The target is a cupin type-2 domain-containing protein from the Terrabacteria group. The site of interest spans its N-terminal stretch, strands bearing histidines and hydrophobic side chains, and a short helix near its C-terminus.

Target sequence: MQIDPHTPTTKNPPEQFTGDVWLDRIAFPRDPGQRMVVAKVRFAPGARTAWHSHAHGQTLHIAEGTAWVKSRGGPKVEAHAGQTLYCPPNEQHWHGASADSFMEHLAMLDNADDPATTTTWLEHVTDDEYLTG

The binder is a 120-residue nanobody that starts as: EVQLVESGGGVVQPGRSLRLSCAASGFTVSDYFMHWVRQAPGKGLEWIGWIFGDGITFYNPSLKSLVTISRDDSTNTLYLQMNSLRAEDTAIYYCARDDGRTLTFTLDYWGKGTLVTVSS

This is the structural model for those sequences.
């Protein structure tokens, strides 16, 4: 057992995110049979994902700030530091920071059998959708 | 056109060292996480490590003492140095590009691989 070196912070792509979002990879498959992926993701105020879904679901744990989260067809929900959110497999959703604070969360999910199919990205969330829900 | 071409494989005796090369074209290697992955006969893929940015590396902990990944940005080439090779290091060695833009390792382009056989 060894302490891992610090992973570099990367900026998430504008094709899949609106606003400034940064990612630090924490855990990823290293040996045969492993599927687990964990990242720390930091959102600037107003920043958010596009709509998307995960083949095996996703758990979000809010570490700092205030998150806005919405599933397709459901209400926009506010989550705070210390709270945990679960998005079931294939449920379309978006999440991001509230308009007035940075938000940081852990993202935890399992890769699909074909890792390329783990996440399905959809359309961006417009400013109007983001603000009104 | 994105291409990755591995070279430097071959038959080596146990205890020897070997350096593999991965020549990339169609993109700049320093803009991406670049990975080495191997597959021993009859086994699944085994991730070796990655290199990114200003030369930061990260290794499979079980292989960390045996391998070093490096990159020459002037030639757009990735390297894998392997030391104290053993029979269990016999595998096809691949370099692969990680899109780096999401939580998962999404290796979007792979080389064809180079075979390393460690035998006495």
């Amino acid at each position: 057992m060894q302490i891992d070196p610090h992973t570099p912070t990367t900026k998430n792509p504008p094709e899949q995110f609106t606003g400034d979002v940064w990612l630090d990879r924490i855990a990823f498959p290293r040996d045969p049979g492993q599927r687990m992926v964990v990242a720390k993701v930091r959102f600037a105020p107003g920043a958010r994902t596009a709509w998307h879904s995960h083949a095996h679901g996703q758990t979000l744990h809010i570490a700092e700030g205030t998150a806005w989260v919405k599933s397709r067809g459901g209400p926009k929900v506010e989550a705070h530091a210390g709270q945990t959110l679960y998005c079931p497999p294939n449920e379309q959703h978006w999440h991001g920071a509230s308009a007035d604070s940075f938000m940081e969360h852990l993202a935890m999910l399992d890769n699909a059998d074909d890792p390329a199919t783990t996440t399905t990205w959809l359309e961006h969330v417009t400013d109007d959708e983001y603000l009104t829900g | 056109e994105v291409q990755l071409v591995e070279s430097g494989g071959g038959v080596v005796q146990p205890g020897r060292s070997l350096r593999l090369s991965c020549a990339a074209s169609g993109f700049t290697v320093s803009d991406y996480f670049m990975h080495w992955v191997r597959q021993a006969p009859g086994k699944g893929l085994e991730w070796i490590g990655w290199i990114f940015g200003d030369g930061i590396t990260f290794y499979n902990p079980s292989l960390k003492s045996l391998v070093t990944i490096s990159r020459d940005d002037s030639t757009n080439t990735l390297y894998l140095q392997m030391n104290s090779l053993r029979a269990e290091d016999t595998a096809i060695y691949y370099c692969a590009r990680d899109d780096g833009r999401t939580l998962t390792f999404t290796l979007d382009y792979w080389g064809k691989g180079t075979l390393v056989t460690v035998s006495s």

All structures and binding outcomes here are computed rather than measured. Residues are numbered sequentially along each chain, not by an antibody scheme. The starting design, our first running best, has no reliable predicted position on the target.

Trial 1. Does F33M/F58Y/L103F/F105R, which touches all three CDR loops, improve, impair or maintain binding?

Result: It is predicted to impair binding. The mutations reshuffle aromatic side chains and add a positive charge to CDR3. Neither design docks convincingly, so contacts cannot tell us which change hurts.

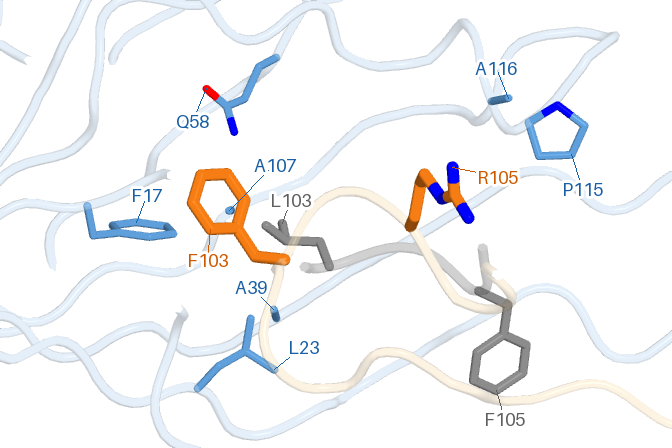
L103F and F105R near target Phe17, Leu23 and Pro115, with old side chains gray, new ones orange and target residues blue. Each close-up shows one of several predicted models, with close polar atoms joined by dashes; the description keeps to bonds found in a majority of the models.

Trial 2. Does F105S, in CDR3, make this a weaker binder?

Result: Not weaker, just equivalent in the prediction. Trading a large ring for a small hydroxyl leaves the nanobody's placement uncertain, and the start remains the running best.

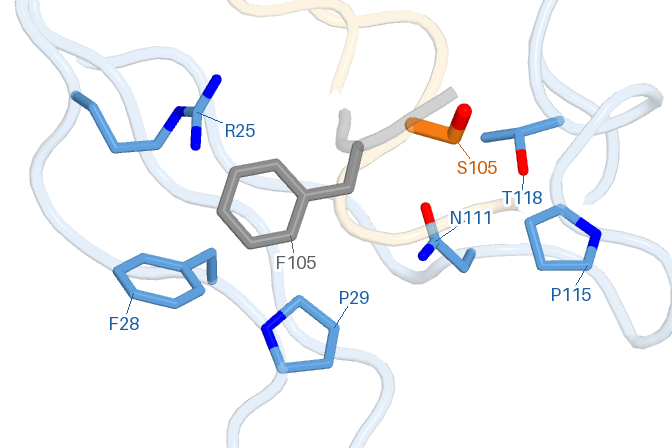
F105S with target Arg25, Phe28, Pro29 and Asn111.

Trial 3. What is the call on W50K in CDR2: keep, cut or indifferent?

Result: Cut; predicted binding worsens. A flexible, charged lysine may be a poor substitute for tryptophan's broad packing surface, though there is no dependable structure to check.

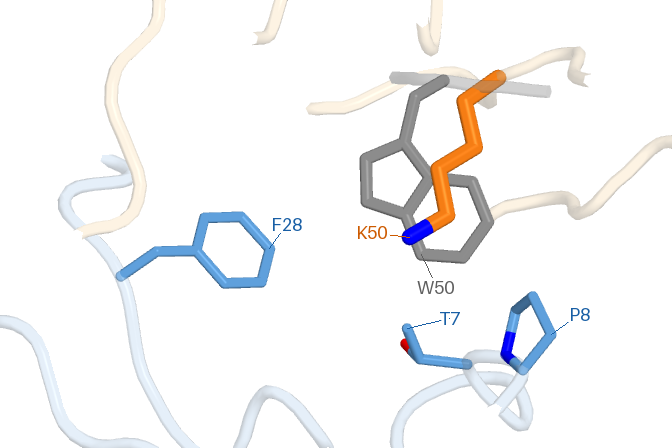
W50K with target Thr7, Pro8 and Phe28.

Trial 4. If the CDR3 variant D98W were built, would it beat the running best?

Result: Probably not; it is predicted to fall short. A small acid becomes a bulky aromatic, and the nanobody still finds no clear seat.

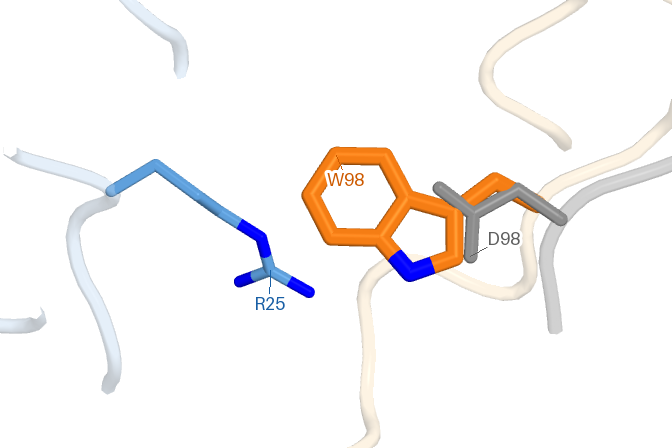
D98W beside target Arg25.

Trial 5. Does D98Q make the binder stickier?

Result: No, it is modelled as less sticky. Glutamine is polar but longer than aspartate and uncharged, so polarity alone seems insufficient here.

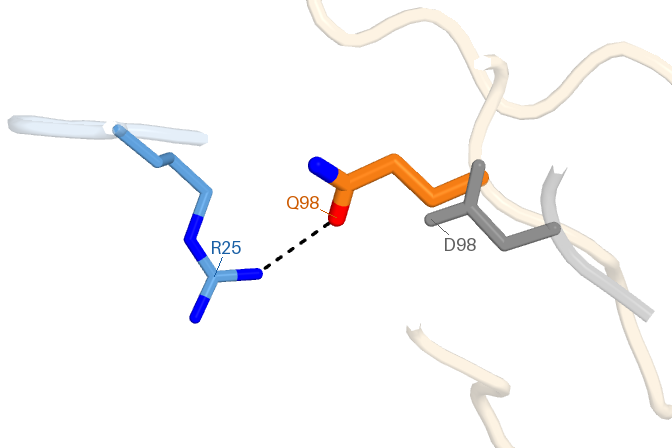
D98Q beside target Arg25.

Trial 6. Should we expect D98Y to improve, impair or maintain binding?

Result: It is expected to impair binding. All three substitutes for binder Asp98 are larger and neutral, suggesting a preference for its charge or size, although none gives trustworthy contacts. We keep the starting design.

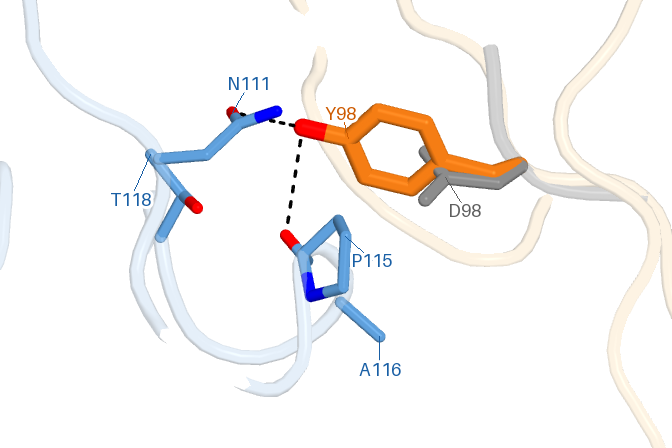
D98Y, with the old binder laid onto the new pose, and target Asn111, Pro115, Ala116 and Thr118.

Trial 7. Does T106Y, further along CDR3, weaken binding?

Result: No, predicted binding is in fact stronger. The nanobody now takes a well-defined position, with Tyr106 against target Pro115 and Ala116 in the short helix. Aromatic rings stack well on proline, and tyrosine plausibly reaches a surface that threonine cannot. T106Y becomes the running best.

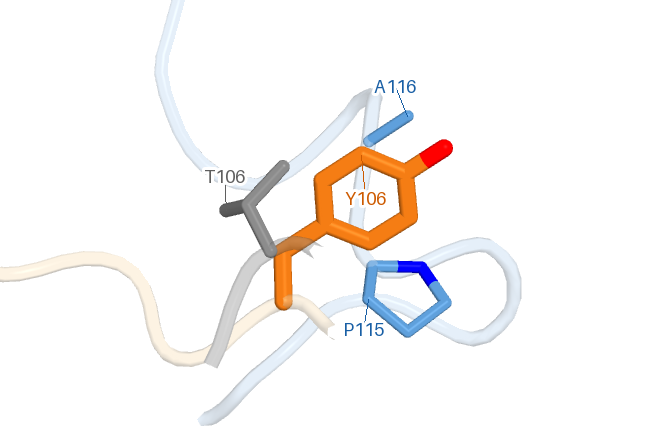
T106Y with target Pro115 and Ala116.

Trial 8. Keep, cut or indifferent on F33M/W50M/F58I/D98W, spread across the three CDRs?

Result: Indifferent; predicted binding is flat. Binder Phe33 rests on target Thr10, whereas Met33 only grazes Thr10 and Arg25. Binder position 50 moves from target Pro8 to Phe28. Binder Phe58 covers target Asp4, Pro5, Phe28 and Arg30, of which Ile58 retains only Pro5. Binder Asp98's salt bridge to target Arg25 gives way to tryptophan packing.

Elsewhere, CDR3 loses contacts with target Thr10, Asn12 and Pro13, while the CDR2 region gains them with target Gln2, Thr7 and Pro8. Gains and losses may cancel, and the running best stands.

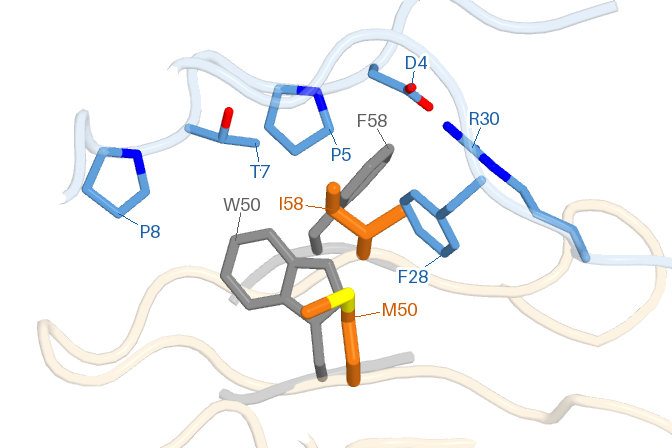
F58I and W50M with target Asp4, Pro5, Pro8, Phe28 and Arg30.

Trial 9. Would I56F/D98L/R101Q/T102I, in CDR2 and CDR3, outdo the running best if built?

Result: Probably not; it is predicted to fall far short. In the running best, binder Ile56 touches target Pro8, and Asp98 pairs with target Arg25. Binder Arg101 makes a backbone hydrogen bond to target Asn12 and joins Thr102 against target Pro13. The variant loses its defined position altogether. Removing two charges while adding greasy bulk may be responsible, but no single mutation can be blamed.

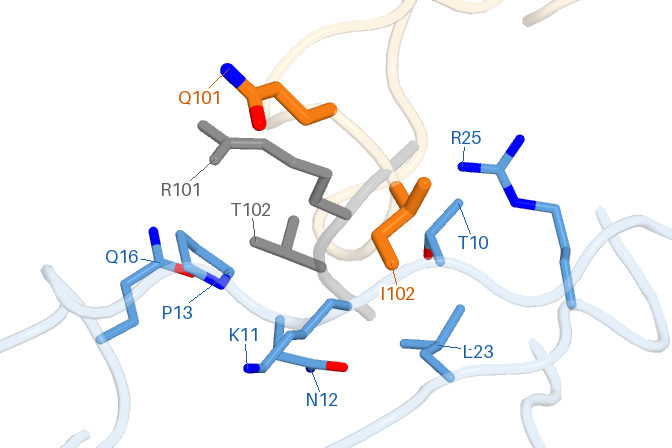
T102I and R101Q, with the variant laid onto the earlier design's pose, near target Asn12, Pro13 and Gln16.

Trial 10. Does G100E/T102F/L103Y/T104S, all in CDR3, make the binder stickier?

Result: Yes, it is modelled as stickier. Binder Leu103 lies against target Ala39, Ala107 and Leu109. Tyr103 instead nestles among target Phe17, Val41, His54, His95, His105, Ala107 and Trp121. It hydrogen bonds to His95 and His105 and makes a backbone hydrogen bond with target Thr119. A ring tipped with a hydroxyl suits such a partly polar pocket.

Binder Phe102 extends its position's contact from target Pro13 to a patch including Phe17, Trp22 and Leu23. Ser104 stays against target Thr118 but loses threonine's hydrogen bond to Thr119. Glu100 merely brushes target Arg25, and binder positions 100 and 101 lose their backbone bonds to target Thr10 and Asn12. All four mutations are carried forward and share the credit.

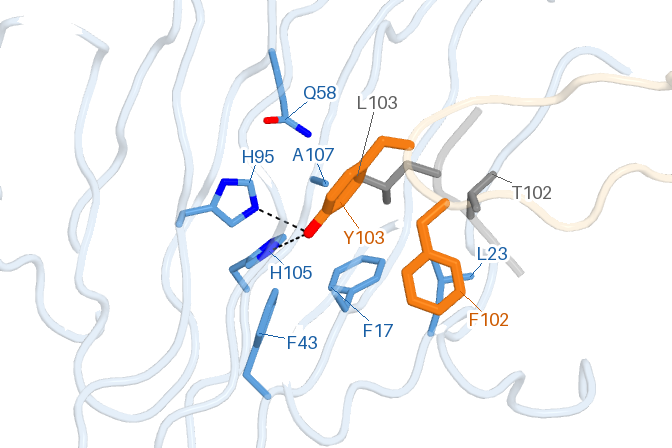
L103Y and T102F with target Phe17, Leu23, His95 and His105.

Trial 11. Will E100M improve, impair or maintain binding?

Result: It is predicted to improve binding. Binder Glu100 only skims target Arg25, and Met100 is just as lightly engaged with target Thr10 and Pro13, so contacts do not explain the gain. Shedding a poorly paired charge may help. Met100 joins the running best.

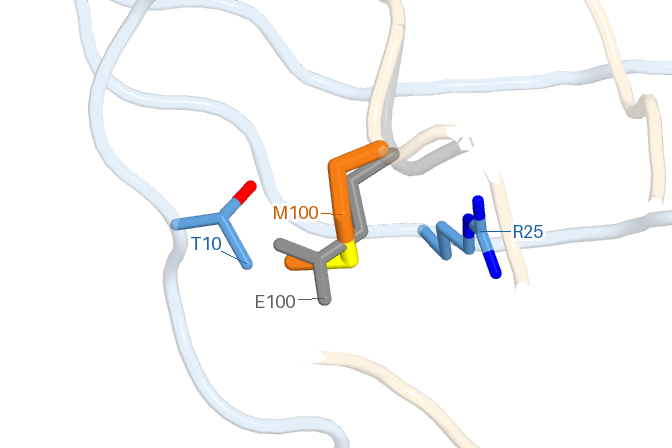
E100M with target Thr10 and Arg25.

Trial 12. Does F102T, restoring the original residue, make a weaker binder?

Result: Not weaker; the two are predicted to be equivalent. Binder Phe102 contacts target Lys11, Asn12, Pro13, Phe17, Trp22, Leu23 and Val41. Thr102 still touches Phe17 and hydrogen bonds to target Asn12 and Gln16, while binder Tyr103 exchanges target Phe17 for His52. Polar bonds apparently make up for lost packing. The running best retains Phe102.

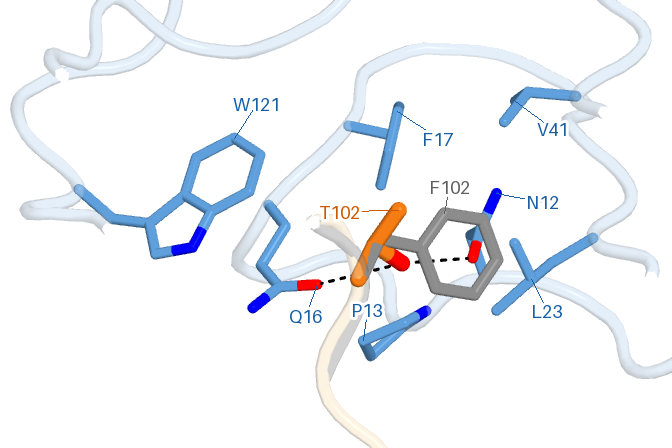
F102T with target Asn12, Pro13, Gln16 and Phe17.

Trial 13. What is the call on F52S in CDR2: keep, cut or indifferent?

Result: Cut; predicted binding worsens sharply. Binder Phe52 lies on target Pro8 and Thr10, while serine holds no consistent contact. Binder Trp50 also slips from target Pro8 to Thr7, and Phe102 loses target Lys11 and Asn12. New contacts with target Pro32 and Arg25 do not compensate. The ring seems to steady the grip on the whole N-terminal stretch.

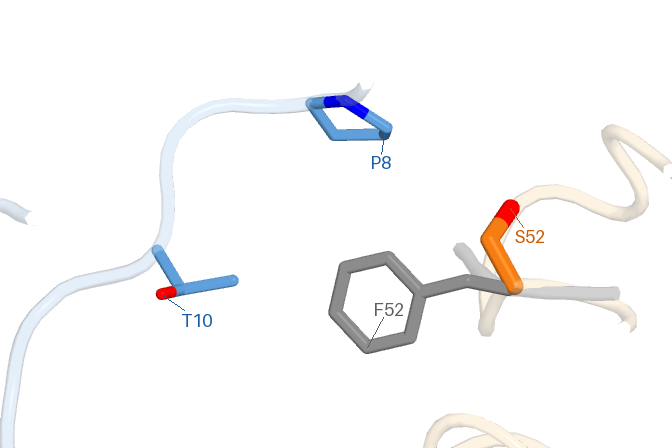
F52S with target Pro8 and Thr10.

Trial 14. If built, would the CDR3 variant F105T beat the running best?

Result: Probably not; it is expected to fall far behind. Threonine preserves the backbone hydrogen bond to target Asn111 but gives up the ring's packing on target Arg25, Phe28 and Pro29, which probably explains the drop. Serine at this position may have been harmless in trial 2 because that design had no settled interface to lose.

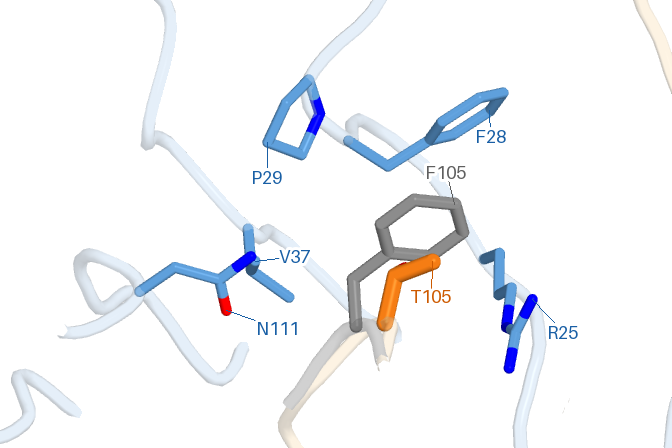
F105T with target Arg25, Phe28, Pro29 and Asn111.

Trial 15. Does I56L, in CDR2, make the binder stickier?

Result: No, it is modelled as about equally sticky. The two side chains are alike in size and greasiness, and both rest on target Pro8. Ile56 stays.

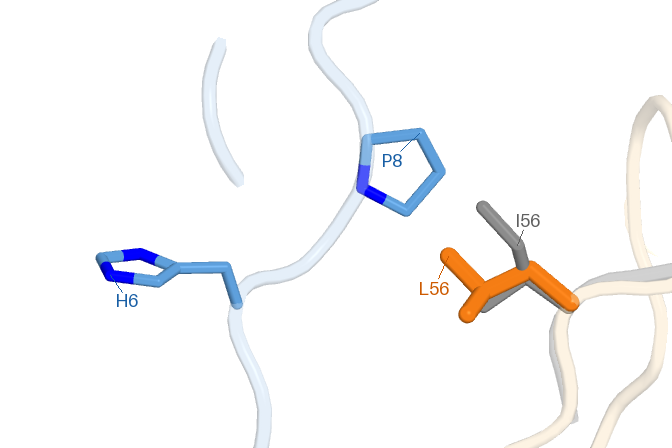
I56L with target His6 and Pro8.

The overall best is the design from trial 11, carrying G100M/T102F/L103Y/T104S/T106Y. It has a confidently modelled interface and is predicted to bind far better than the start.

Final sequence: EVQLVESGGGVVQPGRSLRLSCAASGFTVSDYFMHWVRQAPGKGLEWIGWIFGDGITFYNPSLKSLVTISRDDSTNTLYLQMNSLRAEDTAIYYCARDDMRFYSFYLDYWGKGTLVTVSS

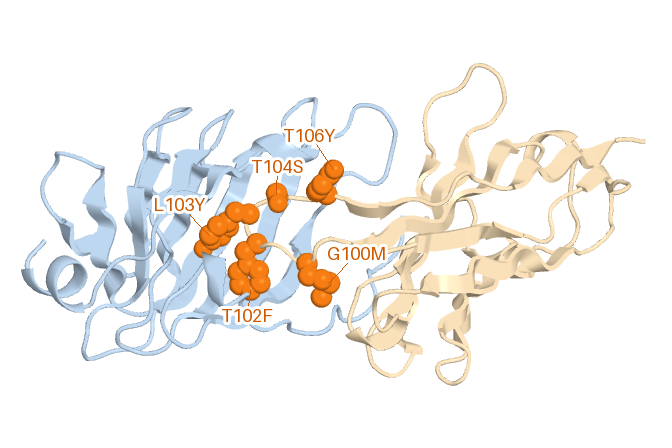
The final complex, with the target pale blue, the binder pale orange and side chains that differ from the start as orange spheres.

For this target, the predictions favor aromatic rings on proline-bearing surfaces. The clearest cases are binder Phe52 on target Pro8 and Thr10, Phe105 on target Arg25, Phe28 and Pro29, and Tyr106 on target Pro115 and Ala116. Binder Tyr103 fits the histidine-lined pocket, although its contribution is never isolated. Methionine is preferred to glutamate at binder position 100, while position 102 accepts phenylalanine or threonine, and position 56 isoleucine or leucine.

The predictions also lean toward keeping binder Asp98 opposite target Arg25, though one combined variant replaces it at no net cost. Above all, once the interface has formed, they argue against shrinking binder Phe52 or Phe105 to a small polar side chain.